Client: Which surface of the target does this binder cover?

Consultant: A patch of loops and neighbouring strands on a PPPDE domain-containing protein from Exophiala dermatitidis. All structures and binding effects here are inferred by computation, not observed.

Client: The target sequence is: MATYTVYIVSYTSIPIFHEGIYIEEKAGKGWLYHIIGGHGPGWQYEMKQRNNIENSKQYHDKYVQGKIAQTDFQKVDQVCRTIRMPQNEYRAGVSFQRDCRHWVREALTELENRGYFRRER

The starting 63-residue minibinder is: DYEEGYNFMSKEERKVLKAFKKAAKKNPKAMKKLERMQRKARNEAERKEIMRFMRKVVKEAKQ

Predicted complex (target, then binder):
């Protein structure tokens, strides 16, 4: 069965690094699934094709997470759209902000729970 | 290529990052400290601290 490699990709950003899910079809070609914006302007989900991600000015690194079957690849966008956007939260008087990194991990967990994403290690 | 499509920061944040990178050429430990702060930050206060640190490094480099 043909599979694609699933990564978390990170980009240099402030105040924190930006992260997304990158699924590589072949060397130098893949798709980025991430949220952009922030708590102020509001978060938006974006899926886009990204070639040669290592050449981006803000690229920091990528981290192998596992595999997805080519036949399940189209499910990634559907699942990502179901993941709740981060909200400002307070718990016991402490501010807690979910951001793009939490969204990434929640999306990968949901993909795994639905049987589309096979996590490695 | 989607270089212009990777705008994860506000205009102000991009200006701060650009200035910080220039300043960090004279202060290489500043980049390592930024990376440590970013890995640890979990709330808004810690994120504001990151911005304060970066602005301080930029200000000192202009002296």
């Amino acid at each position: 069965m043909a599979t694609y490699t699933v990564y978390i990709v990170s980009y240099t950003s402030i105040p924190i690094f930006h992260e997304g899910i990158y699924i590589e079809e072949k060397a130098g070609k893949g798709w980025l699934y991430h949220i952009i914006g922030g708590h102020g302007p509001g978060w938006q989900y974006e899926m886009k094709q990204r070639n040669n991600i290592e050449n981006s000015k803000q690229y920091h690194d990528k981290y192998v997470q596992g595999k997805i079957a080519q036949t399940d690849f189209q499910k990634v966008d559907q699942v990502c759209r179901t993941i709740r956007m981060p909200q400002n939260e307070y718990r016991a008087g402490v501010s807690f902000q979910r951001d793009c990194r939490h969204w990434v991990r929640e999306a990968l967990t949901e993909l795994e729970n639905r049987g589309y994403f096979r996590r490695e290690r | 290529d989607y270089e212009e499509g990777y705008n994860f920061m506000s205009k102000e944040e991009r200006k701060v990052l650009k200035a910080f990178k220039k300043a960090a050429k004279k202060n290489p430990k500043a980049m390592k400290k930024l990376e440590r702060m970013q890995r640890k930050a979990r709330n808004e206060a810690e994120r504001k601290e990151i911005m304060r640190f970066m602005r301080k490094v930029v200000k000192e480099a202009k002296q």

Should p.Phe8Tyr + p.Ala45Ser be considered a gain-of-binding variant? Binder Phe8, in a loop, rests on target Tyr11, His18, His34, Ile36 and Gln58; Ala45, in helix 3, has no steady contact.

Consultant: Yes, a large gain is predicted, making this the working design. Tyr8 lies against target Ile36 and Gly37, while Ser45 stays free. That suggests position 8 matters more, though neither substitution is isolated.

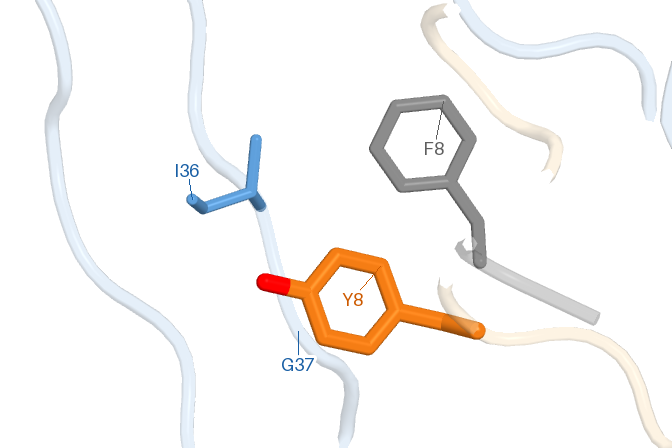
p.Phe8Tyr with the old binder laid onto the new pose, old side chain gray, new orange, and target Ile36 and Gly37 blue. Each close-up shows one of several predicted models, with close polar atoms joined by dashes; the text goes by what most predictions agree on, which may be fewer bonds.

Client: Briefly: p.Glu35Pro and binding? Glu35, in helix 2, hydrogen-bonds to target His60.

Consultant: It is predicted to impair it severely. No reliable pose emerges, probably because proline disrupts the helix.

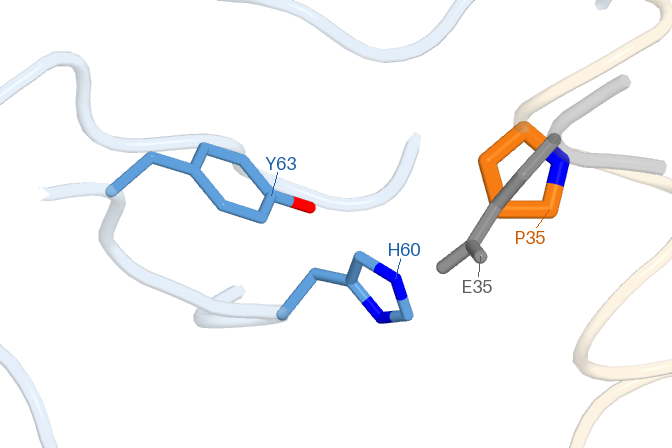
p.Glu35Pro laid onto the earlier pose, beside target His60 and Tyr63.

Client: Does p.Arg42Leu bind more tightly than the working design? Loop residue Arg42 touches target Phe96 and shares a backbone hydrogen bond with Gln97.

Consultant: No, predicted binding is essentially unchanged, so arginine stays. Leucine keeps both contacts, which apparently need no positive charge.

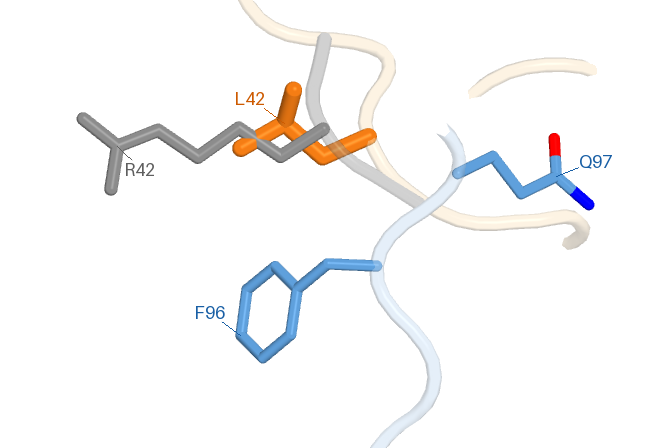
p.Arg42Leu beside target Phe96 and Gln97.

Client: True or false: p.Glu13Gly + p.Lys21Ser would boost affinity. In helix 1, Glu13 touches target Ile14, and Lys21 hydrogen-bonds to target Thr12 and the Lys57 backbone.

Consultant: False; computed affinity goes down. Gly13 only grazes Ile14, and Ser21 holds nothing steadily. Shorter reach at either position could be responsible.

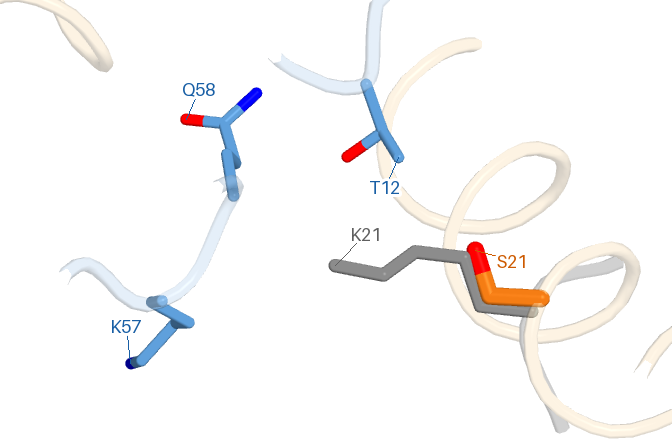
p.Lys21Ser with target Thr12, Lys57 and Gln58.

Client: Is p.Glu3Ala a gain-of-binding variant? Loop residue Glu3 lies against target Lys57 and Gln58.

Consultant: No, a large loss is predicted. Ala3 keeps only Gln58, and binder Lys21 loses its bond to target Thr12. A negative charge near Lys57 may help position the loop.

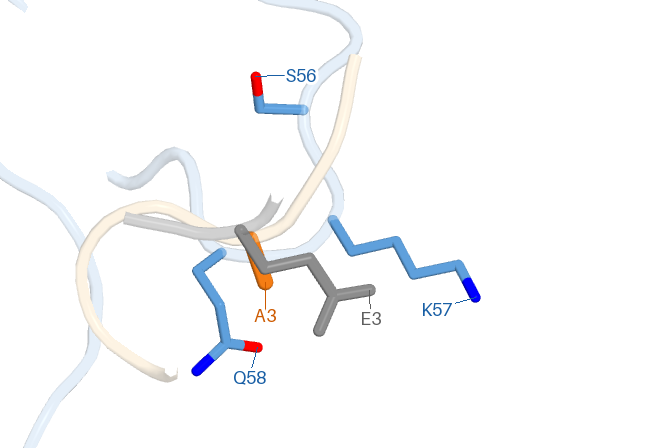
p.Glu3Ala with target Ser56, Lys57 and Gln58.

Client: What does p.Gly5Ser + p.Leu17Phe do to binding? The Gly5 backbone hydrogen-bonds to target Ser13; Leu17, in helix 1, sits on target Thr12 and Ser13.

Consultant: It greatly impairs modelled binding. The pose shifts, Ser5 loses that bond, and Phe17 additionally reaches target Ile14. Lost loop flexibility or added bulk may displace the binder.

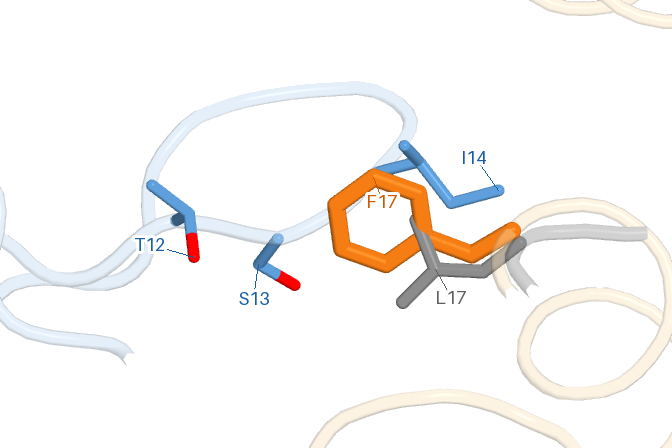
p.Leu17Phe by target Thr12, Ser13 and Ile14, with the old binder laid onto the new pose.

Client: Does p.Tyr6Trp + p.Met54Leu bind more tightly? Loop residue Tyr6 touches target Gln58; Met54, in helix 3, touches target Ile14.

Consultant: No, expected binding is about the same, and neither is kept. Both replacements retain those partners, plausibly because they preserve aromatic and hydrophobic character.

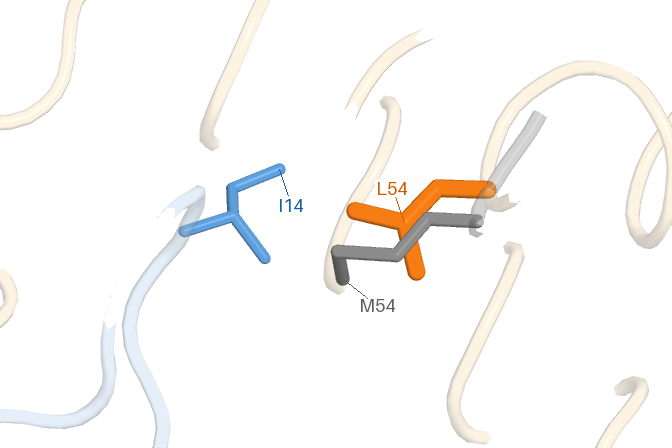
p.Met54Leu beside target Ile14.

Client: True or false: p.Tyr6Asn + p.Val16Ser would raise affinity. Tyr6 meets target Gln58, and Val16, in helix 1, meets target Ile14.

Consultant: False; predicted affinity falls sharply. The binder cannot be placed with confidence. Small polar side chains may remove useful packing at either site.

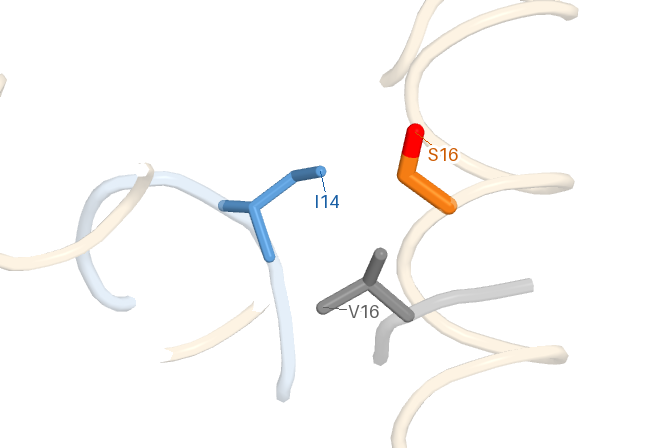
p.Val16Ser beside target Ile14.

Client: Would p.Met31Tyr + p.Asn43Gln count as a gain? Met31, in helix 2, contacts target Phe17 and His60; loop residue Asn43 skims target Val94, Ser95 and Gln97.

Consultant: No, the computed loss is large. Gln43 settles against target Val94 and Phe96, but Tyr31 hardly reaches target Thr12 and Phe17. A rigid ring may fit less well than flexible methionine.

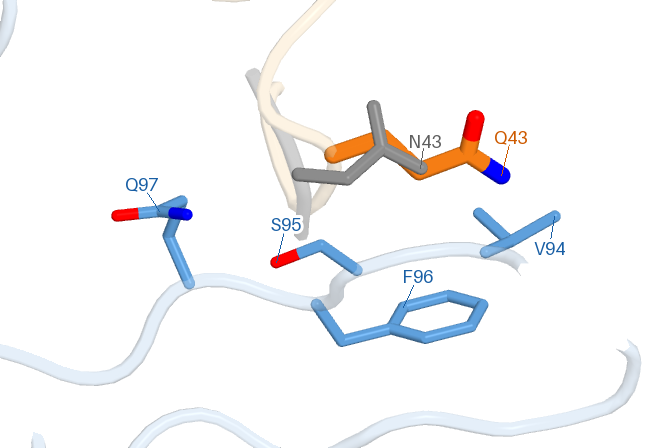
p.Asn43Gln with target Val94, Ser95, Phe96 and Gln97.

Client: Briefly: p.Leu17Ala + p.Met54Lys and binding? Leu17 covers target Thr12 and Ser13, and Met54 covers target Ile14.

Consultant: Strongly impaired, by prediction, with no dependable pose. Alanine may leave a gap, and lysine puts charge beside a hydrophobic side chain; either could hurt.

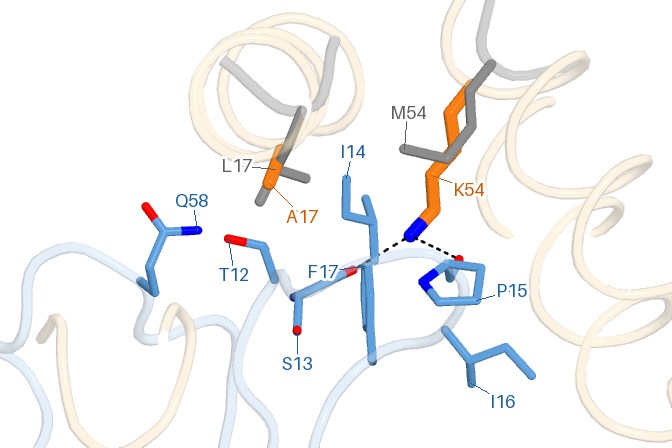
p.Leu17Ala + p.Met54Lys with target Thr12 through Phe17 and Gln58.

Client: Is p.Gln38Asn tighter than the working design? Gln38, in helix 2, lies on target Ile16 and Phe17 and hydrogen-bonds to the Pro15 backbone.

Consultant: No, modelled binding is weaker. Asn38 bonds to the Phe17 backbone instead, and binder Met31 leaves Phe17. The shorter amide probably cannot reach Pro15.

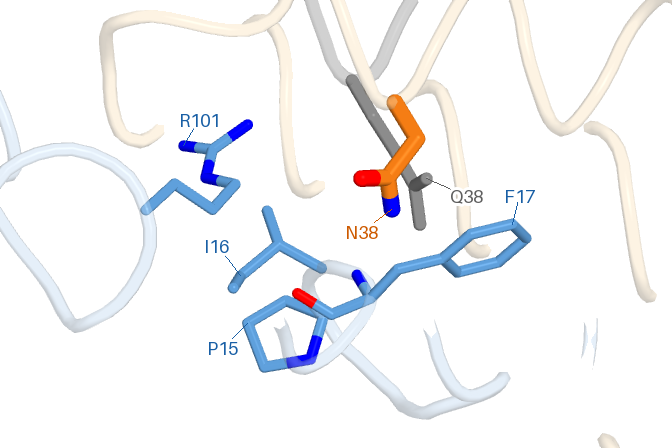
p.Gln38Asn with target Pro15, Ile16, Phe17 and Arg101.

Client: True or false: p.Ala41Tyr would boost affinity. Loop residue Ala41 just brushes target Ile16 and Arg101.

Consultant: True, predicted affinity goes up, and the substitution joins the working design. Tyr41 lies against target Pro15 and Ile16, likely covering hydrophobic surface beyond alanine's reach. Binder Tyr8 also trades target Ile36 and Gly37 for His18.

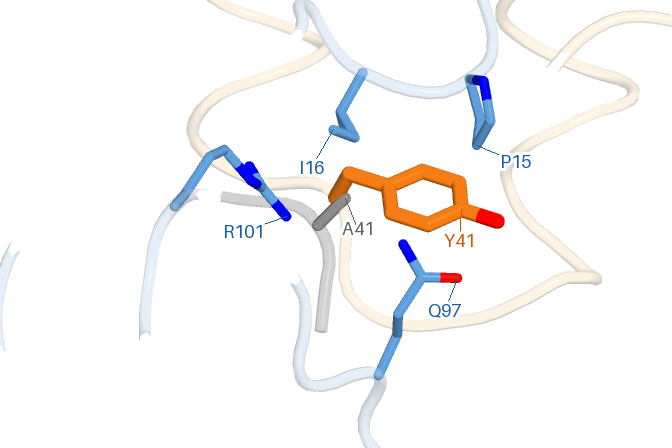
p.Ala41Tyr with target Pro15, Ile16, Gln97 and Arg101.

Client: Does p.Tyr2Gln + p.Glu35Leu gain binding? Loop residue Tyr2 grazes target His34, Ile36, Glu46 and Lys48; Glu35 bonds to target His60.

Consultant: No, it is predicted to be neutral and is not kept. The pose shifts, Gln2 brushes target Gln58, and Leu35 meets target Phe17. New packing may offset the lost bond.

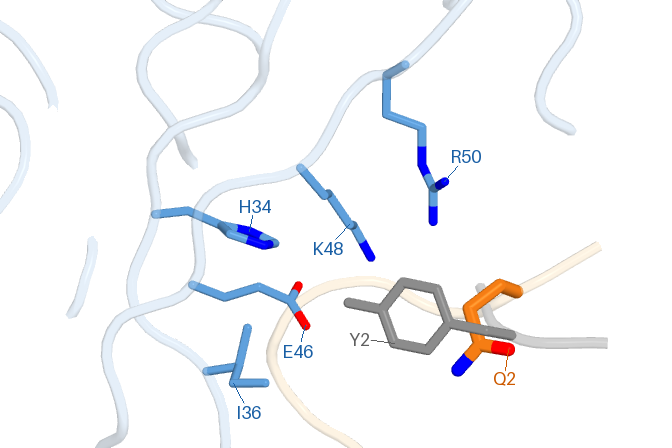
p.Tyr2Gln with target His34, Ile36, Glu46, Lys48 and Arg50.

Client: How does p.Leu17His + p.Arg47Gln affect binding? Leu17 rests on target Thr12 and Ser13; Arg47, in helix 3, on target Pro15.

Consultant: It is expected to impair it greatly. Gln47 keeps Pro15, and His17 hydrogen-bonds to Thr12, while binder Lys21 loses its own bond there. Histidine may compete with that lysine, though removing the arginine could also matter.

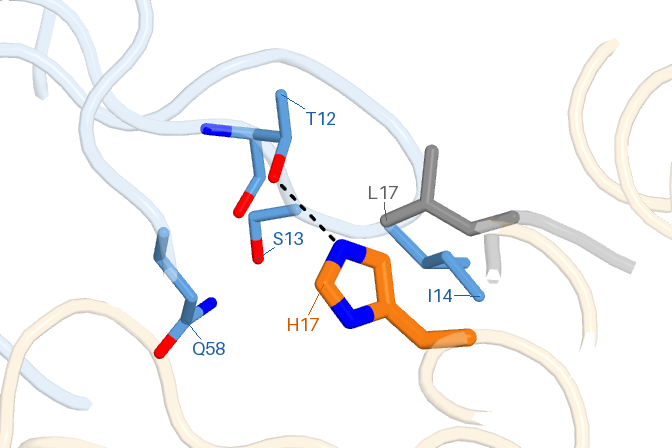
p.Leu17His with target Thr12, Ser13, Ile14 and Gln58.

Client: Does p.Leu17Phe + p.Glu44Asp bind more tightly? Leu17 has those same partners; Glu44, in helix 3, has no steady one.

Consultant: No, computed binding is far weaker. Asp44 stays free, while Phe17 reaches target Ile14 and binder Met51 loses it. Both phenylalanine variants fare badly, suggesting crowding, though neither isolates it.

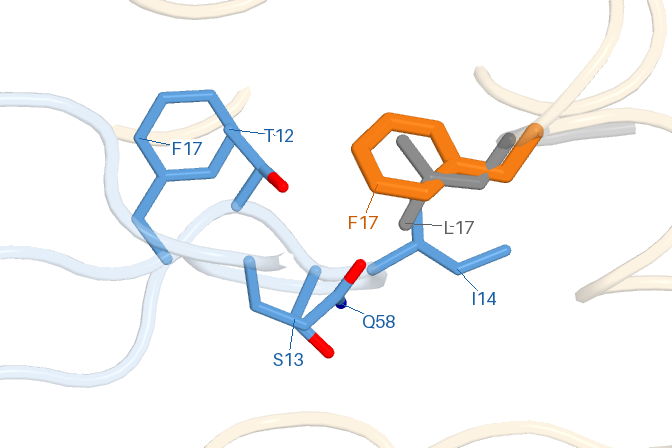
p.Leu17Phe with target Thr12, Ser13, Ile14, Phe17 and Gln58.

Client: True or false: p.Tyr8Lys + p.Glu49Asp would increase affinity. Tyr8 hydrogen-bonds to target His18 and touches Trp43 and Cys100; binder Glu49, in helix 3, has no lasting contact.

Consultant: True, modelled affinity rises, and both enter the working design. Neither new residue holds the target, but the pose shifts and binder Tyr6 moves onto His18. Tyr6 may benefit from the site Tyr8 vacates, although the substitutions' effects cannot be separated.

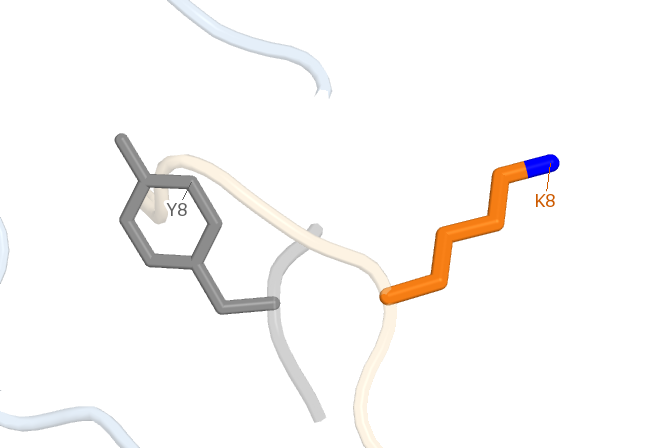
p.Tyr8Lys with the old binder laid onto the new pose and no target residue near enough to draw.

Client: Is p.Met9Arg + p.Glu35Arg a gain-of-binding variant? Loop residue Met9 covers target Ser13 and Ile14; Glu35 bonds to target His60.

Consultant: No, a heavy loss is predicted. Arg9 scarcely touches the target, Arg35 lies on target Phe17, and binder Arg42 loses its backbone bond to target Gln97. Charge probably suits these hydrophobic neighbours poorly.

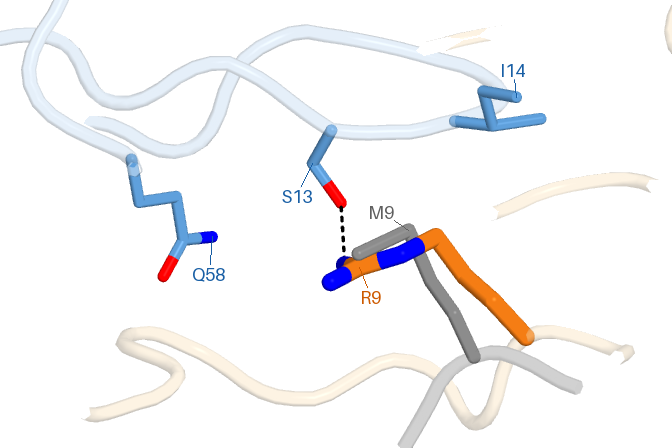
p.Met9Arg with target Ser13, Ile14 and Gln58.

Client: Briefly: p.Gln38Val and binding? Gln38 still bonds to the target's Pro15 backbone and touches Ile16 and Phe17.

Consultant: It sharply impairs predicted binding. Valine touches those residues, but its side chain cannot hydrogen-bond. Together with the asparagine result, this suggests that both glutamine's length and its amide matter.

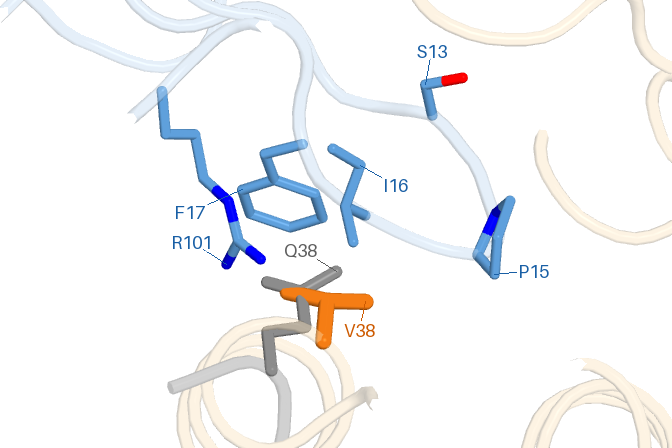
p.Gln38Val with target Ser13, Pro15, Ile16, Phe17 and Arg101.

Client: Which design comes out best overall?

Consultant: The one carrying p.Phe8Lys + p.Ala41Tyr + p.Ala45Ser + p.Glu49Asp relative to the start. It is predicted to bind far better, with a confidently modelled interface.

Its sequence is: DYEEGYNKMSKEERKVLKAFKKAAKKNPKAMKKLERMQRKYRNESERKDIMRFMRKVVKEAKQ

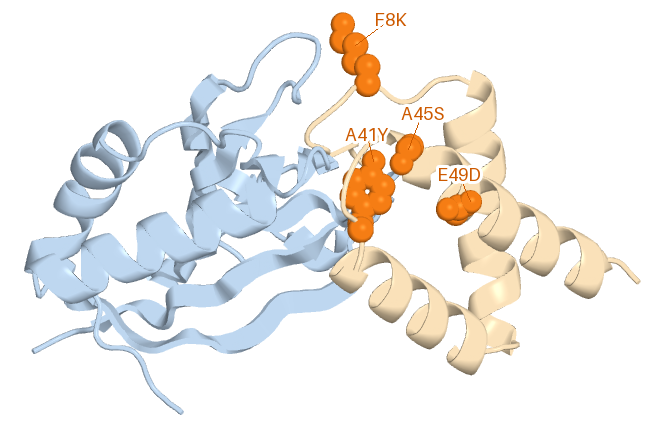
The final complex, target pale blue and binder pale orange, with side chains that differ from the start as orange spheres.

Client: What does this target want from a binder?

Consultant: The predictions favor hydrophobic cover over target Ile14 through Phe17. Binder Met9, Met51 and Met54 meet Ile14; binder Tyr41 covers Pro15 and Ile16; and binder Met31 and Leu34 meet Phe17. An aromatic ring, binder Tyr6, occupies the site by target His18, Trp43 and Cys100.

Around that core, they favor polar groups with enough reach: binder Gln38 to the target's Pro15 backbone, binder Lys21 to target Thr12, and acidic binder Glu3 and Glu4, the latter forming salt bridges with target Lys48 and Arg50. Binder position 42 bonds through its backbone and tolerates leucine.

They argue against proline in helix 2 and against shortening binder Glu3 or Gln38. Less certainly, since the evidence comes from paired substitutions, they also disfavor replacing binder Leu17 or swapping hydrophobic side chains around target Ile14 for polar or charged ones.